# Editing a minibinder against a ferritin-like protein

Target, a ferritin-like domain-containing protein from Cytophagales: MKFIQDLNELLVEQLKEQNDGERQQLEAFPKLRERTSSNELQKSIDHQLGTKRKHLQRIEQIFSLLQRNFHGEINKGVKGLLEEAEELAVRCTDAAVRDAGIITSIQHLCHHNMASYGTLSVFAKELRLLEIKELLGESLSEEKEIDLDLSILAKTHINPKAIH

Starting binder: QRQSLESLLRRIEARRERIANRFFRFLQQVADSGPDDEDDEDSDERDLEYYRPYQEQLANLDEEIRELRAELAQ

The two are predicted to dock like this:
């Protein structure tokens, strides 16, 4: 267990956790996609996979700018959210209900990512690391867009079909 | 460095433009959906929920742009 003594160390440690979290999501989302029925939800997941690859590329760029190794730290929060997502999808037997559950799980992950990128961006600004702050802001903006698109999709196409 | 700040400003301006264009497209979609029932409270809540994320991001980027432009003017 490493102790964290200043904001720079906190930024680096939290970046490692975000990197691991994005990798876990990139690995898990194809399985969630296989459980979906809505074409629009499948398109959203395909877009998110591409977006997650961009997020990982930006994190790699950030560690290069910091001149640091970014050995993986396990993101326990994301691991737990993904385990819950898989459990919920298996338990939802109706296709529309399952799509609603998958959206719920993905939006939990989006908000976890938004909290992470938002606080990391503030840390970078406080440390006067403006290029790093902007890279994190780009990833934050993308998570916000995905979350909003999922809310619209759920309200207009998915949740009404799940009402029995 | 000034060159570094100019490159950063251009990058932030580009992100602002992309978000503004997305917001404009969202507003066109709302207008194209036709007139709403004026008593439809779900429509009003939807509009506020969907507008705020764009408005907050644009306001934050405008402040960042103002700050960088002020630094470059020194």
């Amino acid at each position: 267990m490493k102790f964290i003594q200043d904001l720079n160390e906190l930024l680096v440690e939290q970046l490692k956790e975000q990197n691991d979290g994005e990798r876990q999501q990139l690995e898990a989302f194809p399985k969630l996609r296989e459980r979906t029925s809505s074409n629009e939800l499948q398109k959203s997941i395909d877009h998110q996979l591409g977006t997650k690859r961009k997020h990982l590329q930006r994190i790699e760029q950030i560690f290069s700018l910091l001149q640091r190794n970014f050995h993986g730290e396990i993101n326990k929060g994301v691991k737990g959210l993904l385990e819950e997502a898989e459990e919920l999808a298996v338990r939802c037997t109706d296709a529309a209900v399952r799509d609603a559950g998958i959206i719920t799980s993905i939006q939990h992950l989006c908000h976890h990512n938004m909290a992470s990128y938002g606080t990391l961006s503030v840390f970078a600004k406080e440390l006067r690391l403006l290029e790093i702050k902007e890279l994190l802001g780009e990833s934050l903006s993308e998570e916000k867009e995905i979350d909003l698109d999922l809310s619209i999709l759920a309200k207009t196409h998915i949740n009404p079909k799940a009402i029995h | 460095q000034r060159q570094s700040l100019e490159s950063l400003l251009r990058r932030i301006e580009a992100r602002r433009e992309r978000i503004a264009n997305r917001f404009f497209r969202f507003l066109q979609q709302v207008a194209d959906s036709g007139p709403d029932d004026e008593d439809d409270e779900d429509s009003d809540e939807r509009d506020l929920e969907y507008y705020r994320p764009y408005q907050e991001q644009l306001a934050n980027l405008d402040e960042e742009i103002r700050e960088l432009r002020a630094e470059l003017a020194q």

The site is a largely helical stretch of the target, from Lys125 to Thr156, mixing charged side chains with hydrophobic Leu130, Leu148 and Ile152. Two binder helices lie against it. Residues numbered above 100 are the target's; the rest are the binder's unless stated.

All structures and binding outcomes here are computed, not measured. Each mutant is built on the current lead, initially the starting binder, and compared with it.

## Mutant 1

The edits are R11T, R22Y, R46Y and Q57E. Arg11 pairs with Glu138, Arg22 pairs with Asp149, Arg46 grazes Lys155, and Gln57 hydrogen-bonds to Ser141. Does binding drop?

Prediction: Yes, it drops sharply.

No reliable pose emerges. Removing three arginines and adding a glutamate probably suits this acid-rich surface poorly.

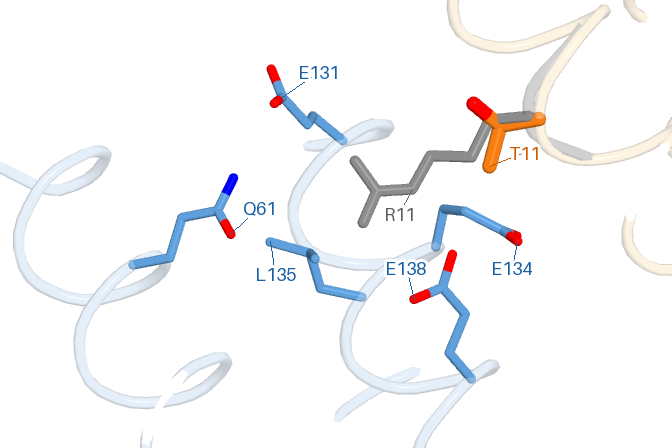
R11T overlaid on the earlier pose near target Gln61, Glu131, Glu134, Leu135 and Glu138, with the old side chain gray, the new orange and the target blue. Here and below, any dashes link polar atoms that lie close in one sampled model; the text goes by what most predictions agree on, which may be fewer bonds.

## Mutant 2

Leu8 rests against Leu130 and Glu134, while Glu49 has no lasting contact. Do L8W and E49N bring stronger binding?

Prediction: No, binding weakens greatly.

The binder finds no dependable placement. Tryptophan may be too bulky at position 8, though this edit is not isolated.

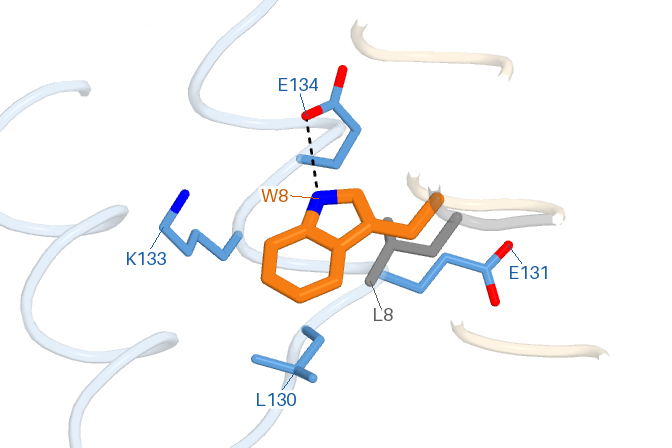
L8W beside target Leu130, Glu131, Lys133 and Glu134.

## Mutant 3

E17Q neutralises a helix 1 residue that makes no regular target contact. Can this mutant out-bind the current lead?

Prediction: No, it roughly ties.

Gln17 also stays clear of the target, which likely explains the tie. The edit is not kept.

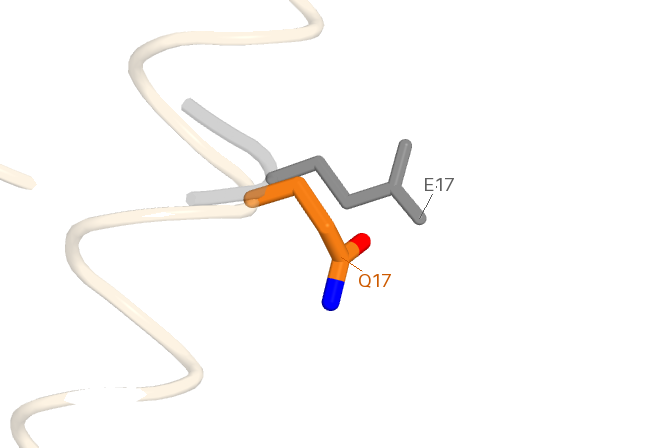
E17Q, with no target residue near enough to draw.

## Mutant 4

P53F and E67D both fall in helix 2. Pro53 has no stable contact, and Glu67 just brushes Lys125. How would you characterise the outcome?

Prediction: Improved binding.

Phe53 packs against Lys144, Glu145 and Leu148, while Asp67 makes no lasting contact. Arg11 gains a salt bridge to Glu131, and Arg15 leaves Gly137. The ring plausibly drives the gain by covering nonpolar surface, and removing proline may steady the helix. Both edits enter the current lead.

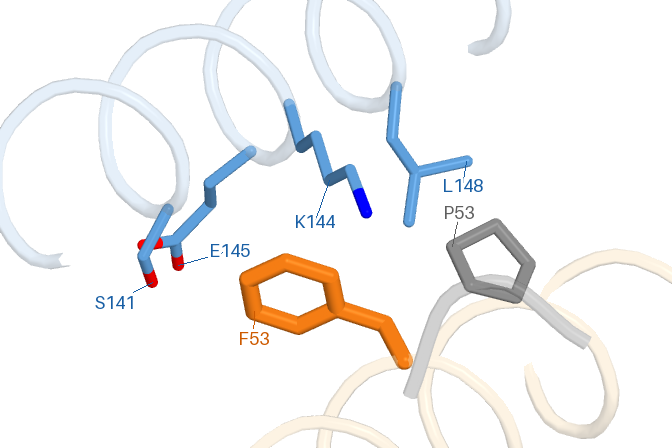
P53F among target Ser141, Lys144, Glu145 and Leu148.

## Mutant 5

Next come L5Y, E45R, Q57M and L61F. Leu5 skims Leu130, Glu45 pairs with Lys155, Gln57 hydrogen-bonds to Ser141, and Leu61 skims Glu134. Does binding fall?

Prediction: Yes, steeply.

Tyr5 settles on Leu130, but Arg45 loses the salt bridge, Met57 loses the hydrogen bond, and Phe61 adds little. The lost polar links may outweigh the extra packing.

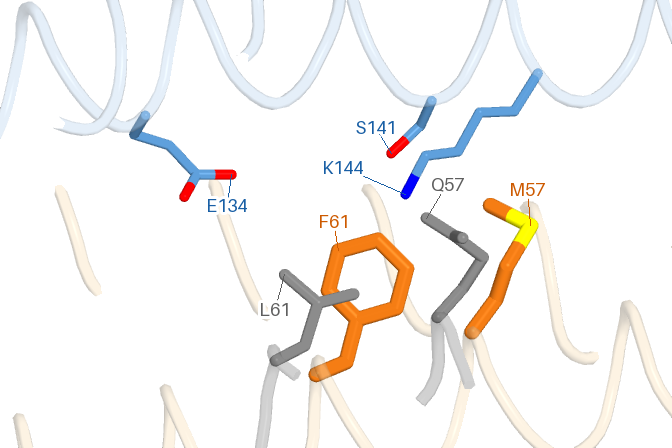
Q57M and L61F with target Glu134, Ser141 and Lys144.

## Mutant 6

Leu5 and Leu68 lightly touch Leu130, Leu8 lies against Leu130, Glu131 and Glu134, and Arg18 pairs with Glu138. Do L5P, L8D, R18E and L68Q strengthen binding?

Prediction: No, it becomes much weaker.

The model cannot place the binder reliably. Proline can disrupt a helix, the new acids would face target acids, and three leucines near Leu130 disappear. Any of these could contribute.

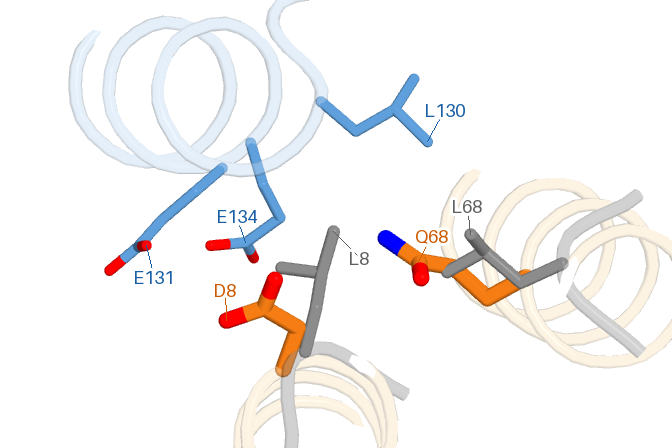
L8D and L68Q near target Leu130, Glu131 and Glu134.

## Mutant 7

E71D shortens a helix 2 side chain that forms a salt bridge with Arg128, in a target loop. Can it beat the current lead?

Prediction: No, they are about level.

Asp71 loses the bridge, suggesting that this peripheral pair contributes little. Glu71 stays.

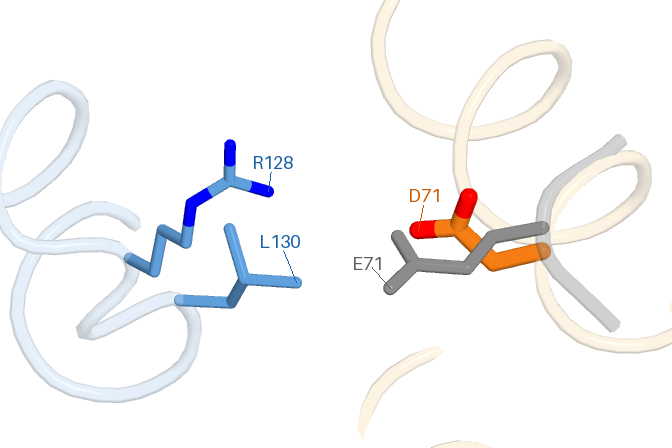
E71D beside target Arg128 and Leu130.

## Mutant 8

Arg46, in helix 2, lies against Ile152 and Thr156. What does R46N do to binding?

Prediction: Binding improves.

Asn46 keeps the Ile152 contact, leaves Thr156 and hydrogen-bonds to Lys155. A neutral amide probably suits that lysine better than another positive charge does. This single edit joins the current lead.

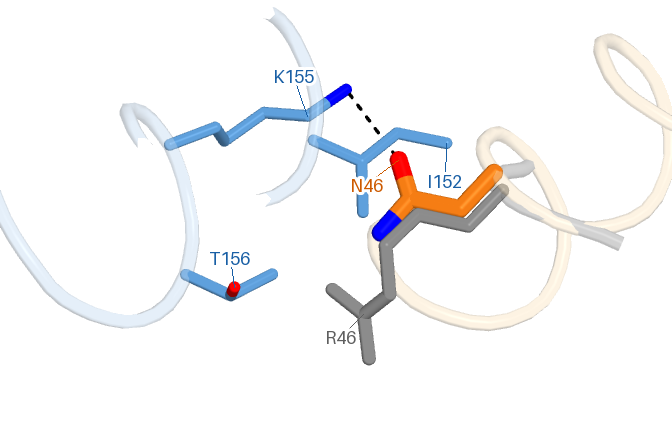
R46N with target Ile152, Lys155 and Thr156.

## Mutant 9

The edits are N46D and F53Y. Asn46 meets Ile152 and Lys155, while Phe53 covers Lys144, Glu145 and Leu148. Does binding drop?

Prediction: Yes, by a wide margin.

Asp46 forms a salt bridge with Lys155. Tyr53 hydrogen-bonds to Ser141 and keeps Glu145, but slips off Lys144 and Leu148. Lost packing, or the cost of shielding a charge from water, may outweigh the new bonds.

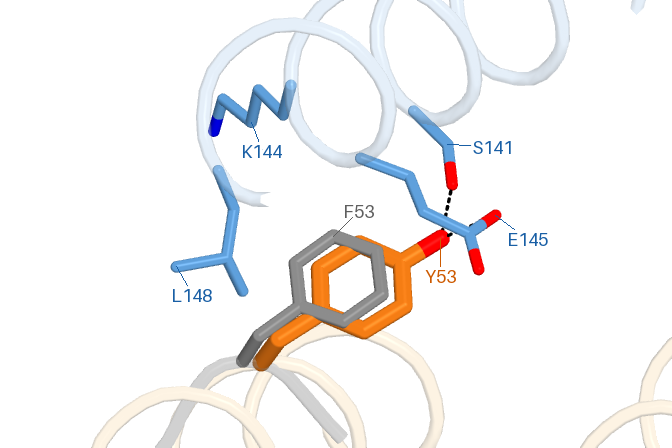
F53Y among target Ser141, Lys144, Glu145 and Leu148.

## Mutant 10

Leu8 sits on Leu130, Glu131 and Glu134, Glu56 pairs with Lys144, Gln57 bonds to Ser141, and Glu64 pairs with Lys133 close to Glu134. Do L8N, E56Y, Q57Y and E64K tighten binding?

Prediction: No, it weakens severely.

No trustworthy pose results. The edits remove a hydrophobic contact and both lysine partners, so the damage may be shared.

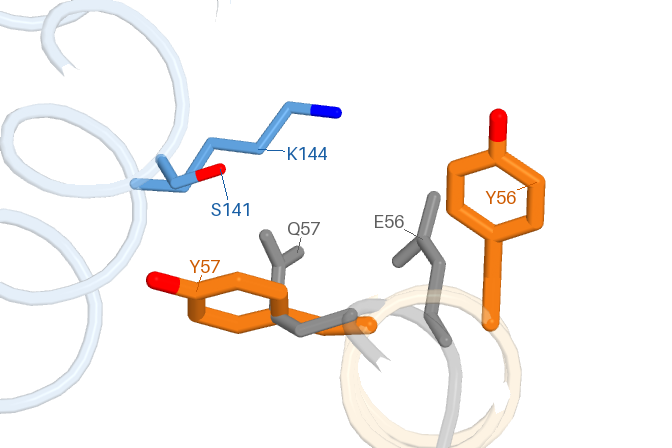
Q57Y and E56Y near target Ser141 and Lys144.

## Mutant 11

This mutant carries L5M, L8T, Y50I and E71L. Leu5 and Glu71 graze Leu130, and Leu8 packs there and on Glu131 and Glu134. Tyr50 covers Leu148 and Ile152 and hydrogen-bonds to Asp149. Can it outdo the current lead?

Prediction: No, it falls short.

Met5 gains packing on Leu130 and Leu71 still grazes it, but Thr8 hardly reaches its neighbours and Ile50 keeps only Ile152. Shorter side chains at 8 and 50 likely leave both patches underfilled.

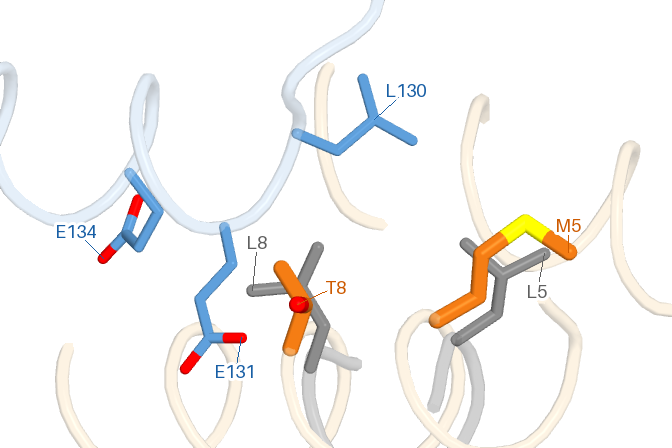
L8T and L5M beside target Leu130, Glu131 and Glu134.

## Mutant 12

Leu8 nestles against Leu130, Glu131 and Glu134. Arg11, Arg22 and Glu56 pair with Glu131, Glu145 and Lys144, respectively. What follows from L8F, R11K, R22E and E56H?

Prediction: Heavily impaired binding.

Phe8 keeps the same neighbours and Lys11 keeps the bridge. However, Glu22 now faces Glu145, and His56 loses Lys144. Repulsion and two broken pairs are the likeliest causes.

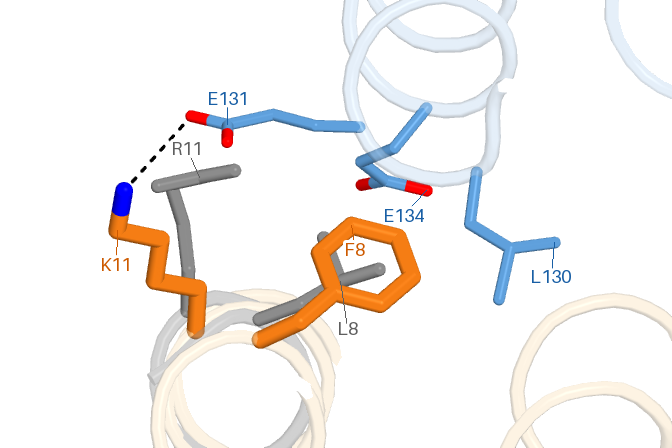
L8F and R11K with target Leu130, Glu131 and Glu134.

## Mutant 13

The edits are I12L, R15I, N46E and E71H. Ile12 rests on Glu134, and Arg15 pairs with it while lying against Glu138. Asn46 meets Ile152 and Lys155, and Glu71 brushes Leu130. Does binding decline?

Prediction: Yes, it plunges.

The pose is too uncertain to read. Losing Arg15's charge beside two glutamates is one plausible cause.

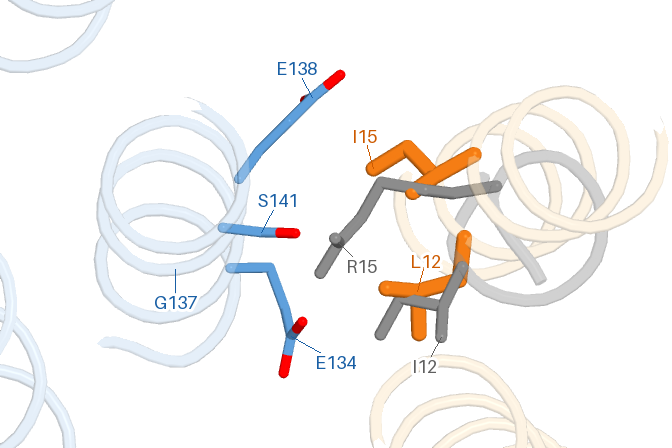
R15I and I12L near target Glu134, Gly137, Glu138 and Ser141.

## Mutant 14

Arg15 pairs with Glu134, and Glu64 pairs with Lys133 while sitting near Glu134's like charge. Do R15F and E64Y yield stronger binding?

Prediction: No, binding weakens markedly.

No convincing complex forms. Two uncharged rings probably fit this charged patch badly, although their effects cannot be separated.

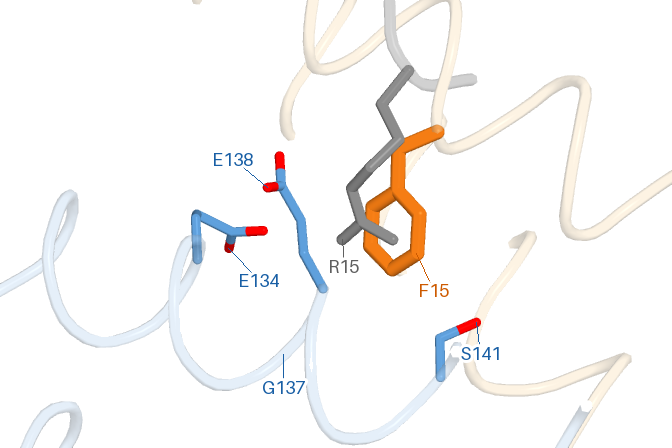
R15F near target Glu134, Gly137, Glu138 and Ser141.

## Mutant 15

Gln3 and Glu6 make no regular target contact, Glu64 lies by Lys133 and Glu134, and Leu68 skims Leu130. Can Q3E, E6L, E64S and L68V together out-bind the current lead?

Prediction: Yes, they can.

Ser64 hydrogen-bonds to Lys133 without setting a negative charge beside Glu134, which may explain the gain. Glu3 and Leu6 stay off the target, and Val68 still skims Leu130. Glu63 and Asp67 gain salt bridges to Lys125, and Gln57 packs against Ser141. No edit is isolated, and all four are carried forward.

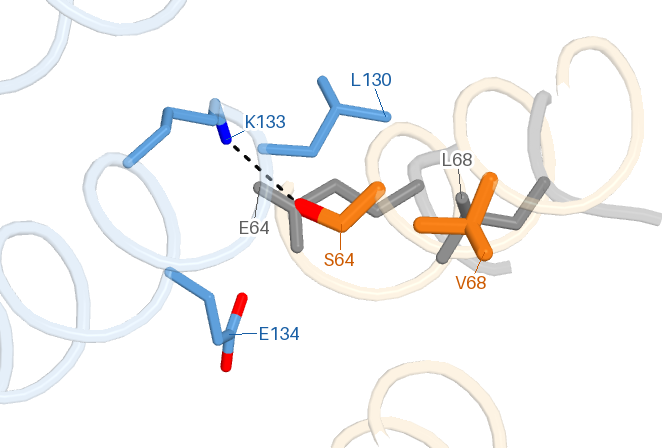
E64S and L68V with target Leu130, Lys133 and Glu134.

## Mutant 16

Ser4 and Glu13 lack stable contacts. Tyr50 meets Leu148, Asp149 and Ile152, and Phe53 covers Lys144, Glu145 and Leu148. How does binding fare with S4R, E13Q, Y50R and F53Y?

Prediction: It is essentially unchanged.

Arg4 grazes the target's Leu65 and Glu131, while Gln13 stays clear. Arg50 keeps Leu148 and pairs with Asp149 but loses Ile152. Tyr53 bonds to Ser141 and, unlike in mutant 9, retains all the ring's packing. Gains and losses may cancel, and the current lead stands.

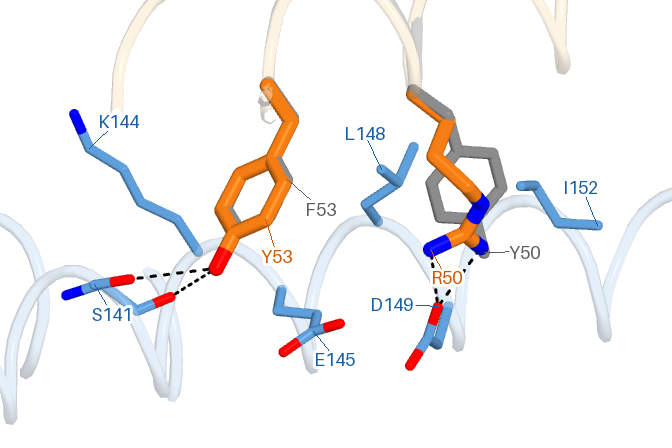
F53Y and Y50R with target Ser141, Lys144, Glu145, Leu148, Asp149 and Ile152.

## Mutant 17

F23L replaces a helix 1 ring that has no lasting target contact. Does binding drop?

Prediction: No, it holds about steady.

Leu23 is likewise off the interface, so the swap probably matters little. Phe23 is retained.

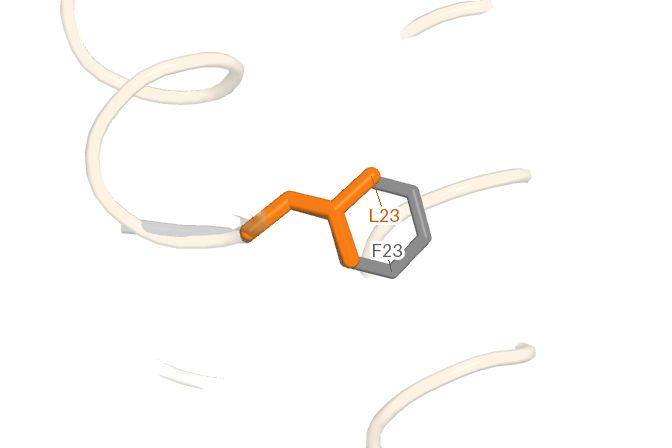
F23L, with no target residue within drawing range.

## Mutant 18

Ile12, in helix 1, lies against Glu134. Does I12W bring stronger binding?

Prediction: No, binding weakens substantially.

Trp12 still meets Glu134, and Glu71 loses its contact with Leu130. These small changes do not explain so large a fall, though the bulky ring may crowd the interface.

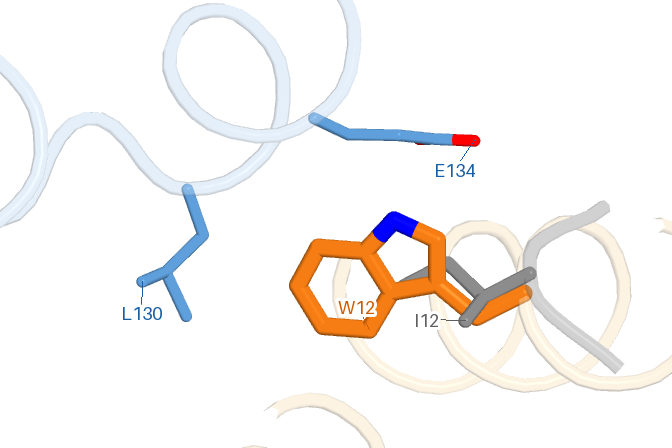
I12W beside target Leu130 and Glu134.

## What this target wants

The best design is mutant 15, carrying Q3E, E6L, R46N, P53F, E64S, E67D and L68V. It is predicted to bind far better than the starting binder, with a confidently modelled interface.

Final binder: QRESLLSLLRRIEARRERIANRFFRFLQQVADSGPDDEDDEDSDENDLEYYRFYQEQLANLDESIRDVRAELAQ

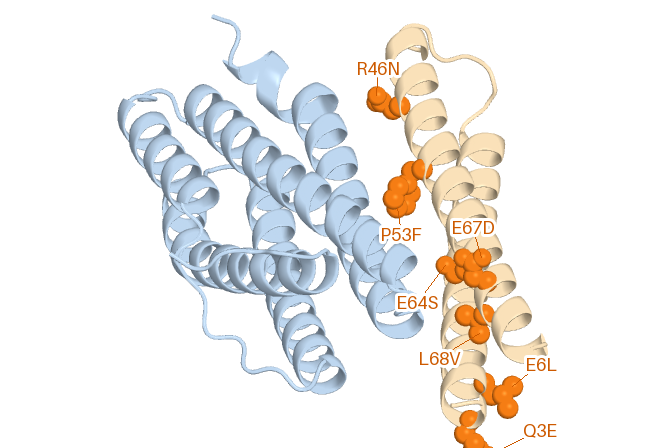
The final complex, with the target pale blue, the binder pale orange and side chains changed from the start as orange spheres.

On helix 1, the predictions favor medium aliphatic side chains: Leu8 against Leu130 and Ile12 against Glu134. They also favor positive charges at 11, 15 and 22, facing Glu131, Glu134 and Glu145.

On helix 2, they favor a ring at 53 that covers Lys144, Glu145 and Leu148, and tyrosine, or perhaps arginine, at 50 to reach Leu148 and Asp149. Neutral hydrogen-bonding residues suit 46, 57 and 64, opposite Lys155, Ser141 and Lys133. Acids at 49, 56, 63 and 67 meet target lysines, while the Glu71 bridge appears dispensable.

The predictions argue against tryptophan at 12, large rings or small polar residues at 8, removing Arg15's charge, and placing acids opposite the target's glutamates. Only the first of these is tested alone, so the others are less certain.